# Editing a nanobody against acylphosphatase

The target, acylphosphatase from Litorilituus: MTTKQIKAIVSGKVQRVWFRANTQKKAIELGLTGQAINLANGNVEVIACGEQADIEQLIAWLHIGSEKAVVDKVEVEELESVATFTDFTTG

The starting nanobody, numbered sequentially like the target: EVQLQASGGGLVQAGGSLRLSCAASGSTLSNHLVAWYRQSPGKERELVAKSLLRFRVYADSVKGRFTISNDAAKNTVDLQMNSLKPEDTAVYYCNAIDMRSLFSGNSDDSVWGQGTQVTVSS

Predicted complex (target, then binder):
């Protein structure tokens, strides 16, 4: 079993559309920890830590998003330094 | 190397139906995010529908009228368009992103097919 950590930058109409809250819900369902943070440029930054297969399902979901979201782009980077997360939060 | 071909366009009267097909060669679409976009003259390309696994997403302007579906046997993703309106007139494009590995879900690696014209007469 291999724990991975990724950062995803999500672009589009992704703020003020419940995107972070729905990302949190999906991540918790998948057993992932991390965070979803609104960025000043209008994007959302998602950090997810856990099993690779579960992270892949979260990334797939990020392309779909919440009902009112319009996701234009998801850019994914694997992180080599692991920040410690005990839960999945929004900010 | 995947290549996409959109087909099924044509001229149809308002209220009619068309079925578009996005056929792939070089790779299967089973683990791809496939999306249909459209572009009318003088306007930006807009999302129509997305398909990934069991998830389907539709633009508000087409909800209830358009249905996206996958046909694994034919390696296609189809767009059934019902109750067509003149404002649906556009060139329709399909786009695919390979989702099979951790870094493959990057939108910058997407592939576009050539478009197919849909014209809806009043």
């Amino acid at each position: 079993m291999t724990t991975k950590q990724i950062k995803a930058i999500v672009s589009g109409k992704v703020q003020r559309v419940w995107f972070r809250a729905n990302t949190q819900k999906k991540a918790i369902e998948l057993g992932l920890t991390g965070q979803a943070i609104n960025l000043a440029n209008g994007n959302v930054e998602v950090i997810a830590c856990g099993e690779q297969a579960d992270i892949e399902q979260l990334i797939a979901w990020l392309h779909i998003g919440s009902e009112k979201a319009v996701v234009d782009k998801v850019e994914v980077e694997e992180l080599e330094s692991v920040a410690t997360f005990t839960d999945f939060t929004t900010g | 190397e995947v290549q996409l071909q959109a087909s099924g366009g044509g001229l149809v009267q308002a209220g009619g139906s068309l079925r578009l097909s996005c056929a792939a060669s070089g790779s299967t679409l089973s683990n791809h995010l496939v999306a249909w976009y459209r572009q009318s003259p003088g306007k930006e390309r807009e999302l129509v529908a997305k398909s990934l696994l069991r998830f389907r997403v539709y633009a508000d302007s087409v909800k209830g009228r358009f249905t996206i579906s996958n046909d694994a046997a034919k390696n296609t993703v189809d767009l059934q368009m019902n109750s067509l309106k003149p404002e649906d007139t556009a060139v329709y494009y399909c786009n695919a992103i390979d989702m099979r590995s951790l870094f493959s879900g990057n939108s910058d690696d997407s592939v576009w097919g050539q478009g197919t014209q849909v014209t809806v007469s009043s």

All structures and outcomes here were computed predictions, and none was confirmed by experiment.

1. L102F/G105N was flagged for a predicted loss of affinity relative to the starting design. These CDR3 edits added an aromatic ring and replaced a flexible glycine. Neither design could be placed reliably on the target, so there were no contacts to explain the difference.

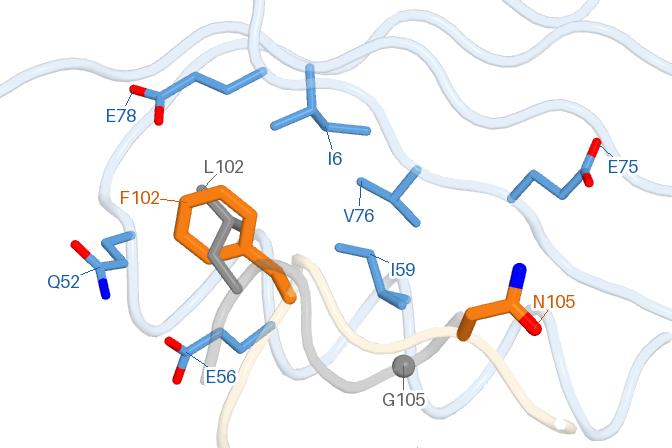
L102F/G105N, with old side chains in gray, new ones in orange and target residues, including Glu56, Ile59 and Val76, in blue. Each close-up shows one of several predicted models, with close polar atoms joined by dashes; a bond that most other predictions lack is treated as absent in the text.

2. K50F/M99N was predicted to reduce affinity compared with the current lead, still the starting design. CDR2 traded a positive charge for a ring, and CDR3 a methionine for a short amide, but the binding mode remained uncertain.

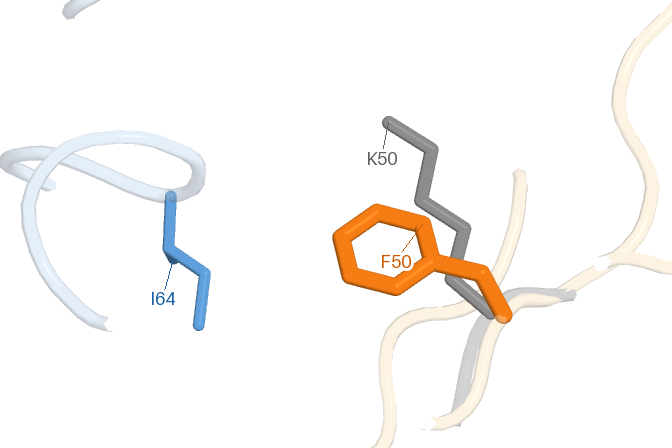
K50F beside target Ile64, with the old binder laid onto the new pose.

3. Predicted binding by the K50H/S107Y variant trailed that of the current lead. Histidine shortened the reach of binder position 50, while tyrosine added bulk to CDR3. Without a dependable complex, I could not trace the loss to either.

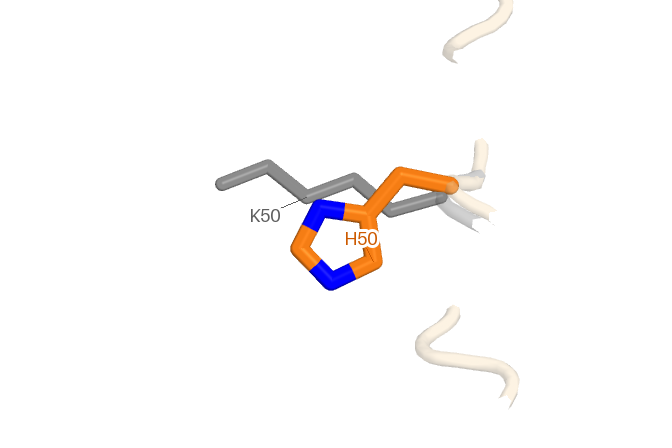
K50H, with the old binder laid onto the new pose and no target residue near enough to draw.

4. The F55I/M99W variant was modelled as a worse binder than the current lead. It removed an aromatic ring from CDR2 and put a larger one into CDR3, a redistribution of hydrophobic bulk that left the docking unresolved.

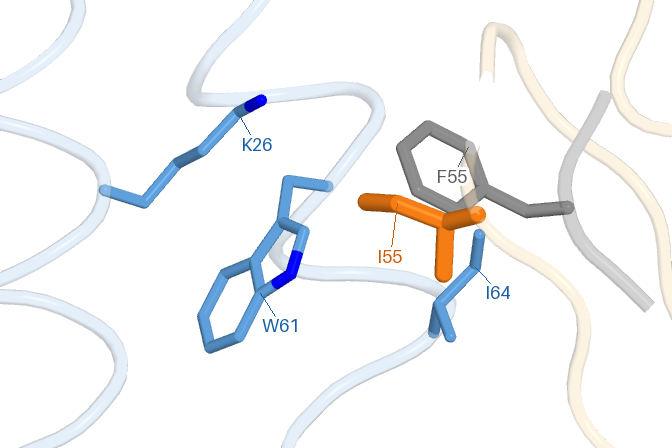
F55I with target Lys26, Trp61 and Ile64.

5. The complex bearing K50Q/L52Y was predicted to be looser than that of the current lead. Both new CDR2 side chains could in principle form hydrogen bonds, but the placement was too uncertain to assign them partners.

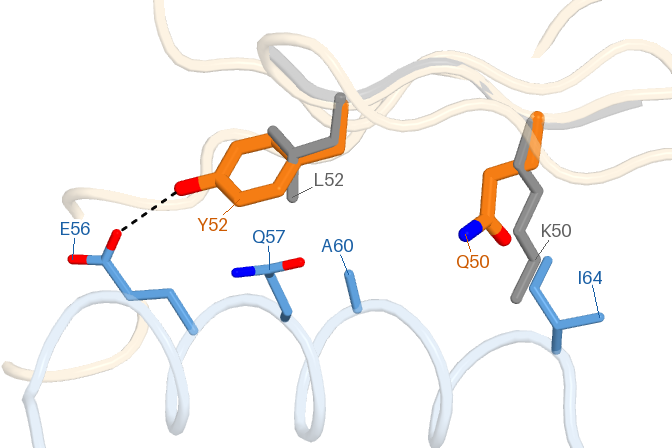
K50Q/L52Y with target Glu56, Gln57, Ala60 and Ile64, the old binder laid onto the new pose.

6. Carrying K50H/F103K/G105T, the nanobody was expected to bind worse than the current lead. This candidate took a lysine from CDR2, introduced one at a hydrophobic CDR3 position and replaced a nearby glycine with branched threonine. No clear binding mode emerged, and the starting design stayed in place.

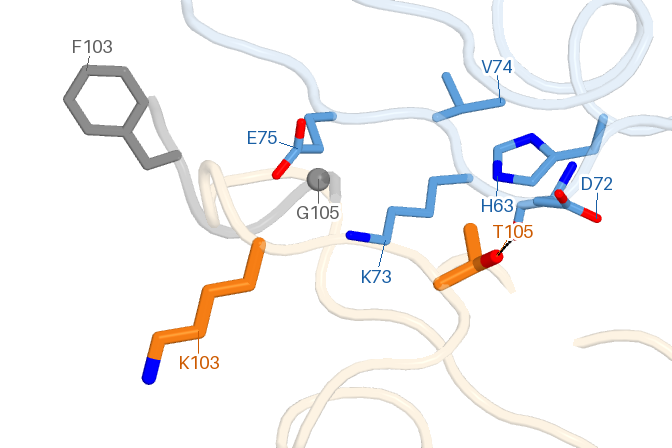
F103K/G105T with target His63 and Asp72 through Glu75, the old binder laid onto the new pose.

7. R56I/V57N was flagged for a predicted gain in affinity and became the current lead. The nanobody now docked in a defined way. Its Asn57 hydrogen-bonded to the backbone of target Ile64 and Ser66 and packed against Ile64, which binder Ile56 only grazed. An amide can pair with exposed main chain where a helix gives way to a loop, as valine's side chain cannot. That is a plausible explanation, although removing the arginine may also have helped.

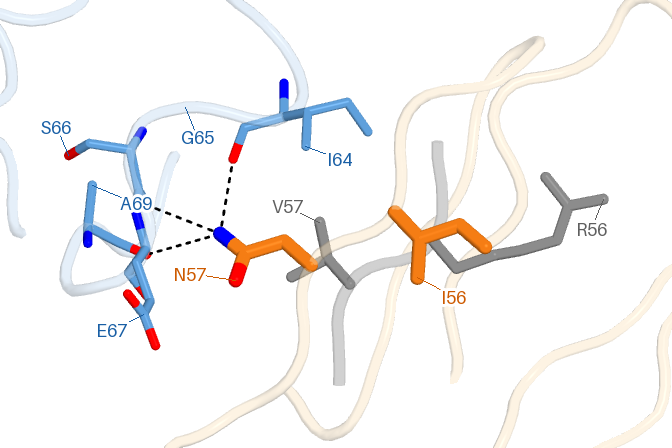
R56I/V57N with target Ile64, Gly65, Ser66, Glu67 and Ala69.

8. K50R/L53I, compared with the current lead, was predicted to reduce affinity sharply. Binder Lys50 had hydrogen-bonded to the backbone of target His63 and Val71 while lying against Ile64, whereas binder Leu53 had only brushed target Ala60. The candidate had no reliable placement. Arginine kept the charge, so lysine's shape may have mattered, though the branched Ile53 could also have disturbed its loop.

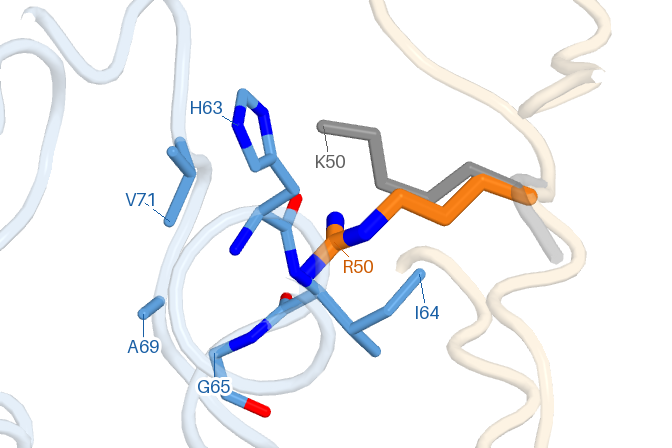
K50R laid onto the earlier pose, with target His63, Ile64, Gly65, Ala69 and Val71.

9. Computed binding by the K50I/S107G variant fell far behind that of the current lead. The edits removed the binder's Lys50 amine and its Ser107 hydroxyl, and the docking became uncertain. Ser107 had hydrogen-bonded to the backbone of target Val74, so both edits probably cost links to the target's main chain.

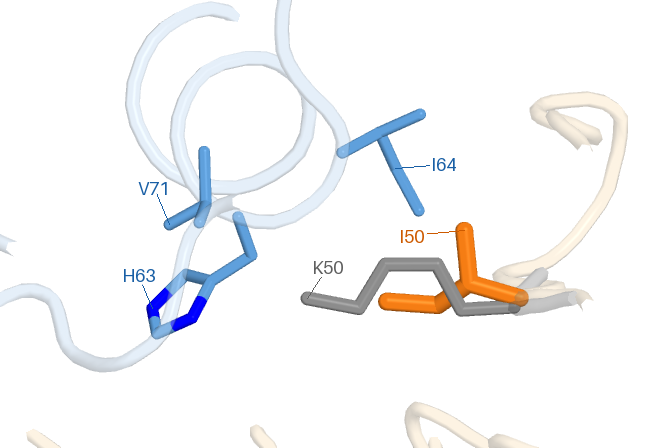
K50I laid onto the earlier pose, with target His63, Ile64 and Val71.

10. The K50L/S51I variant was predicted to be a worse binder than the current lead. Leucine could not supply the hydrogen bonds of binder Lys50, and isoleucine added bulk where Ser51 had just reached target Ile64. No trustworthy complex resulted, suggesting that extra hydrocarbon was a poor substitute for polar contacts here.

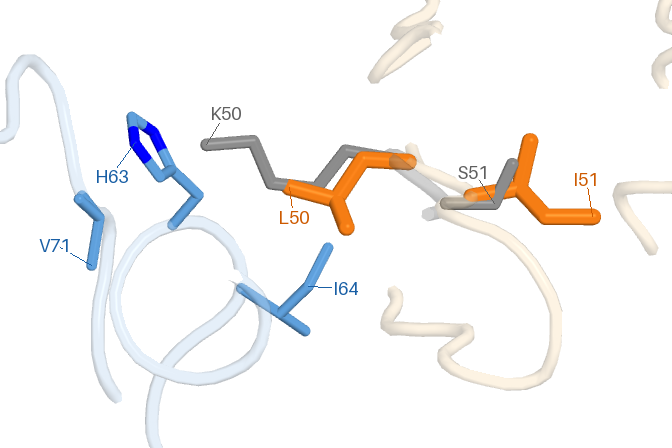
K50L/S51I laid onto the earlier pose, with target His63, Ile64 and Val71.

11. The complex bearing F55W/F103L/S104R was predicted to be much tighter than that of the current lead, and all three edits were carried forward. Binder Phe55 had rested on target Ala60, Trp61 and Ile64, and Trp55 kept those contacts while extending to target Lys26. Binder Leu103 retained the phenylalanine's packing on target Glu56 and Ile59 but not on Ala60. Arg104, like the serine before it, only skimmed target Val76, and binder Asn57 stopped packing on Ile64. Broader coverage of the helical surface by the indole is an attractive explanation, but this candidate did not isolate it.

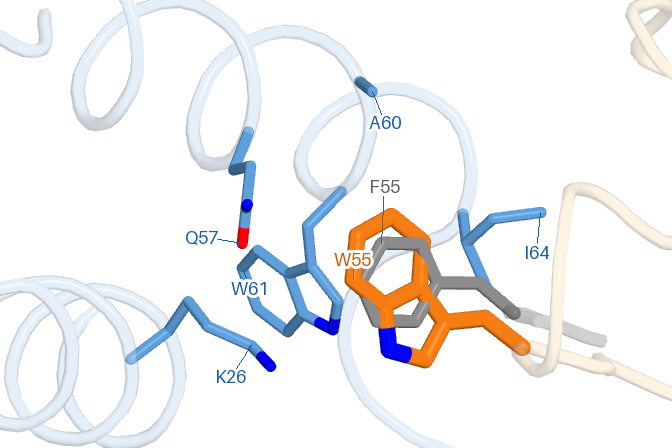
F55W with target Lys26, Gln57, Ala60, Trp61 and Ile64.

12. Carrying L52D/R104A, the nanobody was expected to bind far worse than the current lead. Binder Leu52 had covered target Ala60 and Ile64, while Arg104 had made only marginal contact with Val76. The candidate could not be docked with confidence. A carboxylate is costly to bury against nonpolar side chains, so I suspected Asp52, without being able to exclude the loss of arginine.

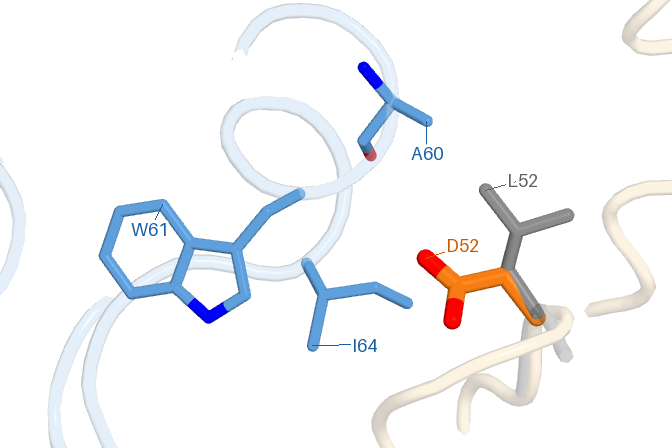
L52D laid onto the earlier pose, with target Ala60, Trp61 and Ile64.

13. W55F/L103F was flagged for a large predicted loss of affinity against the current lead. It restored both phenylalanines while keeping binder Arg104, so the arginine alone could not sustain the gain of candidate 11. Phe55 still lay on target Ala60, Trp61 and Ile64 but no longer on Lys26, whereas Phe103 met target Glu56 and Ile59 just as leucine had. The contacts pointed toward Trp55 as the more important residue, although the two reversions were not tested apart.

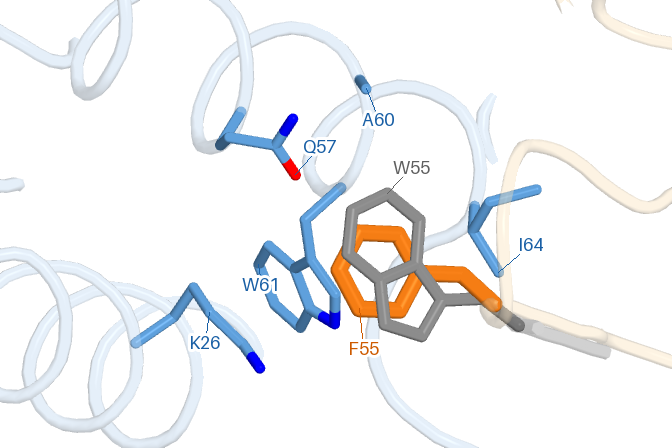
W55F with target Lys26, Gln57, Ala60, Trp61 and Ile64.

14. K50W/N57Y, compared with the current lead, was predicted to reduce affinity greatly. Binder Lys50 had been bonded to the backbone of target His63 and Val71, and Asn57, in this lead, to that of Ser66 and Glu67. With large rings at both positions, the binding mode was no longer defined. Presumably they could not reproduce the close polar fit around this target loop.

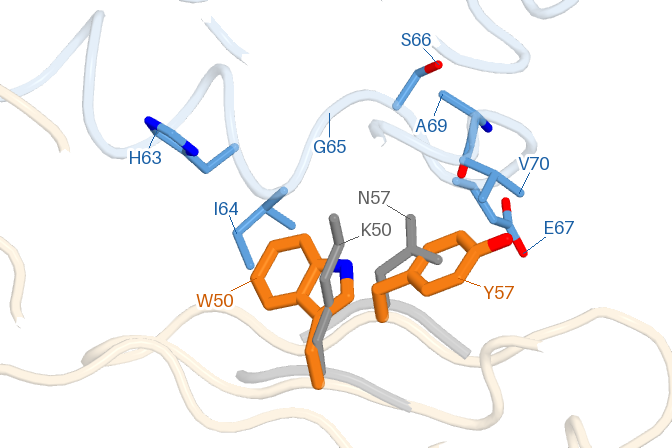
K50W/N57Y laid onto the earlier pose, with target His63 through Glu67, Ala69 and Val70.

15. Predicted binding by the R104S/S107H variant trailed that of the current lead by a wide margin. Binder position 104 lost its light touch on target Val76, and His107 packed there instead, whereas Ser107 had grazed target Asp72 and Lys73. Other CDR3 contacts shifted too. Binder Leu102 moved from target His63 to Glu56 and Ile59, Met99 took up packing on His63, and Leu103 lost Ile59. The new contacts seemed to come at the price of a less favorable loop arrangement.

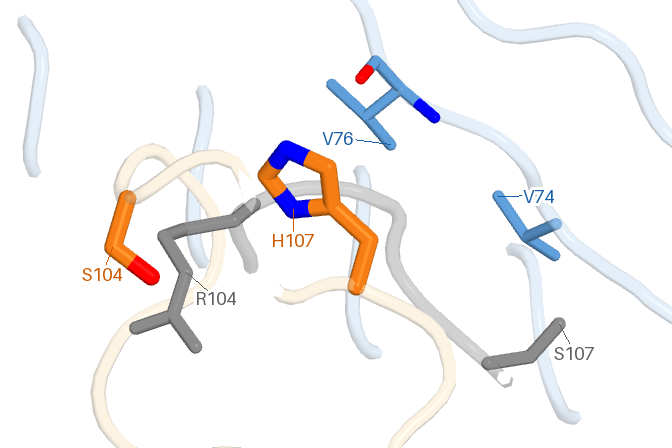
R104S/S107H with target Val74 and Val76, the old binder laid onto the new pose.

16. The M99L/S110G variant was modelled as a better binder than the current lead and replaced it. Binder Leu99 made the same glancing contact with target Ala60 as methionine had, and neither Ser110 nor Gly110 engaged the target consistently. The contacts did not explain the gain, though an effect on CDR3 conformation was conceivable.

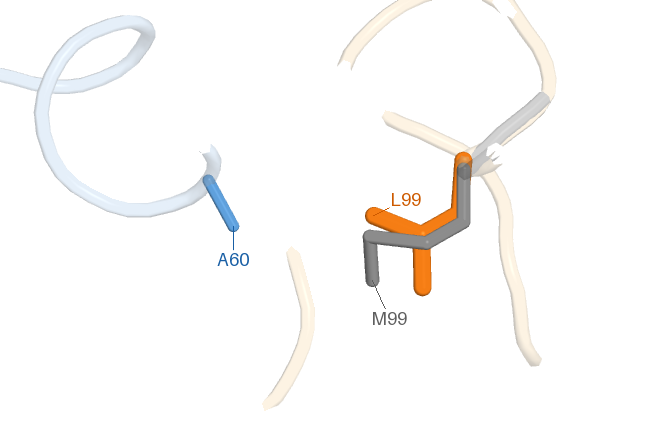
M99L beside target Ala60.

17. The complex bearing K50N/Y58H was predicted to be much looser than that of the current lead. Binder Asn50 only brushed target His63 and Ile64, without lysine's packing or its bonds to the His63 and Val71 backbone. His58 lost the tyrosine's faint contact with target Glu67. Binder Lys63 also no longer sat near the like-charged target Lys68, but any relief was outweighed. Asparagine, although polar, was probably too short to do lysine's job.

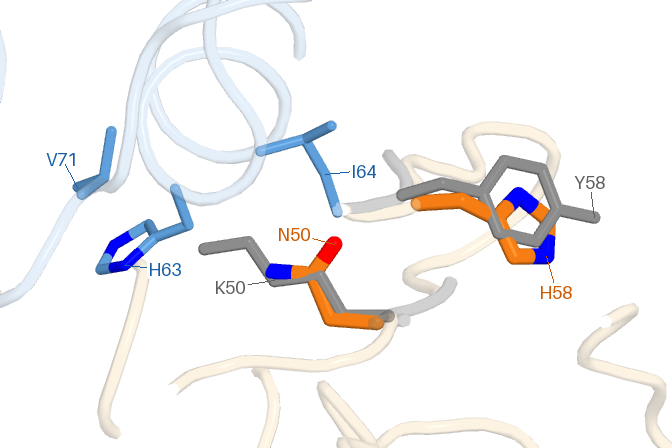
K50N/Y58H with target His63, Ile64 and Val71.

18. Carrying K50G/S51G, the nanobody was expected to bind far worse than the current lead. The edits removed the binder's Lys50 side chain, with its hydrogen bonds and packing, and the serine that had skirted target Ile64. Adjacent glycines may also have loosened CDR2, and no convincing placement remained.

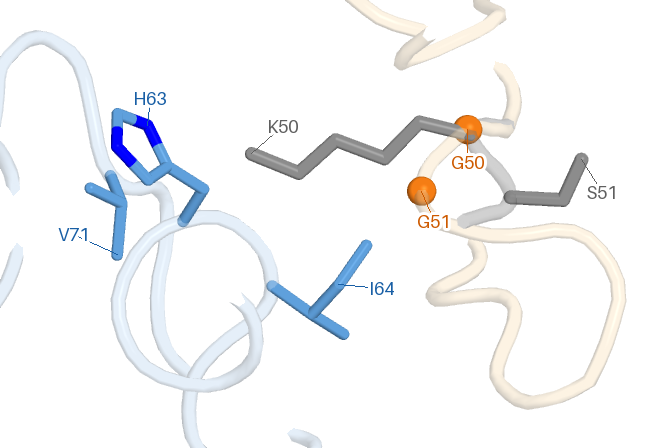
K50G/S51G laid onto the earlier pose, with target His63, Ile64 and Val71.

19. R54Q/Y58M was flagged for a predicted gain in affinity over the current lead, and both edits were kept. Binder Arg54 had sat close to target Lys26, and Tyr58 had lightly touched Glu67. Neither Gln54 nor Met58 made a persistent contact. Relief of repulsion between positive charges was the simplest reading, though a contribution from Met58 could not be excluded.

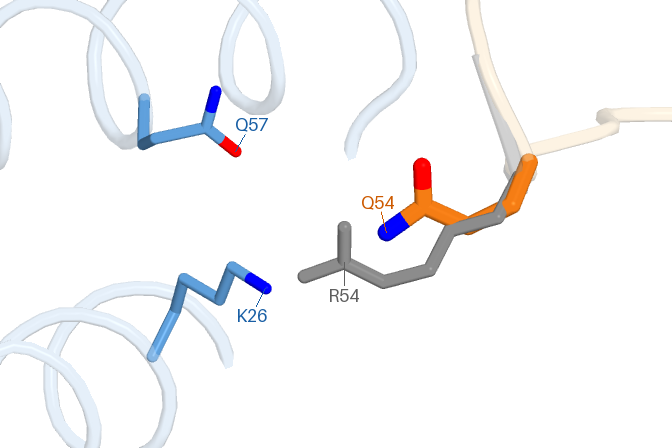
R54Q with target Lys26 and Gln57.

Candidate 19 was the best design overall, with a confidently modelled interface and far better predicted binding than the start. It carried R54Q/F55W/R56I/V57N/Y58M/M99L/F103L/S104R/S110G.

Its sequence: EVQLQASGGGLVQAGGSLRLSCAASGSTLSNHLVAWYRQSPGKERELVAKSLLQWINMADSVKGRFTISNDAAKNTVDLQMNSLKPEDTAVYYCNAIDLRSLLRGNSDDGVWGQGTQVTVSS

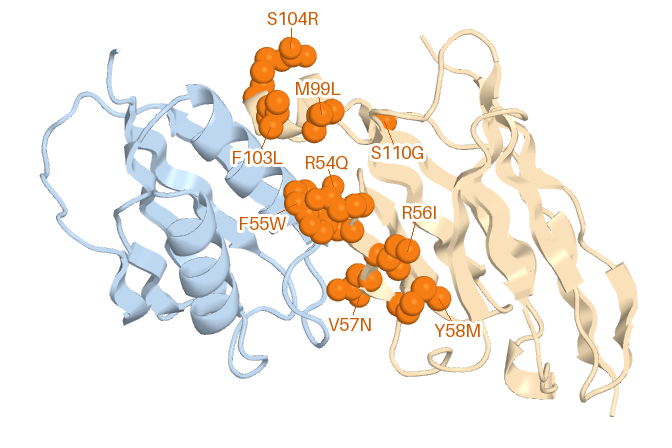
The final complex, with the target in pale blue, the binder in pale orange and side chains that differ from the start as orange spheres.

The predictions favored hydrophobic cover for the target helix that includes Glu56 through Ile64. In the final model, binder Leu52 and Trp55 shared target Ala60 and Ile64, with the large indole also reaching Trp61 and Lys26. From CDR3, Leu103 lay against target Glu56 and Ile59, while Leu102 packed on target His63 and hydrogen-bonded to it through its own backbone.

At the end of that helix and in the following loop, the predictions favored polar side chains able to reach the target's main chain. Binder position 50 suited a long, slender lysine, bonded to target His63 and Val71. Position 57 suited a compact asparagine, bonded in the final model to target Ile64, Ser66 and Ala69. The binder's framework added salt bridges from Asp60 to target Lys68 and from Lys63 to target Glu67, although Lys63 remained near the like charge of Lys68.

Because the edits came in groups, the lessons for single positions are inferences. The most consistent was to keep binder Lys50, since every candidate that replaced it was predicted to bind worse. The predictions also argued against an acidic residue at binder position 52, a smaller ring at 55, a bulky ring at 57, a positive charge at 54 beside target Lys26, and CDR3 edits that draw Leu102 and Leu103 away from their partners on the helix.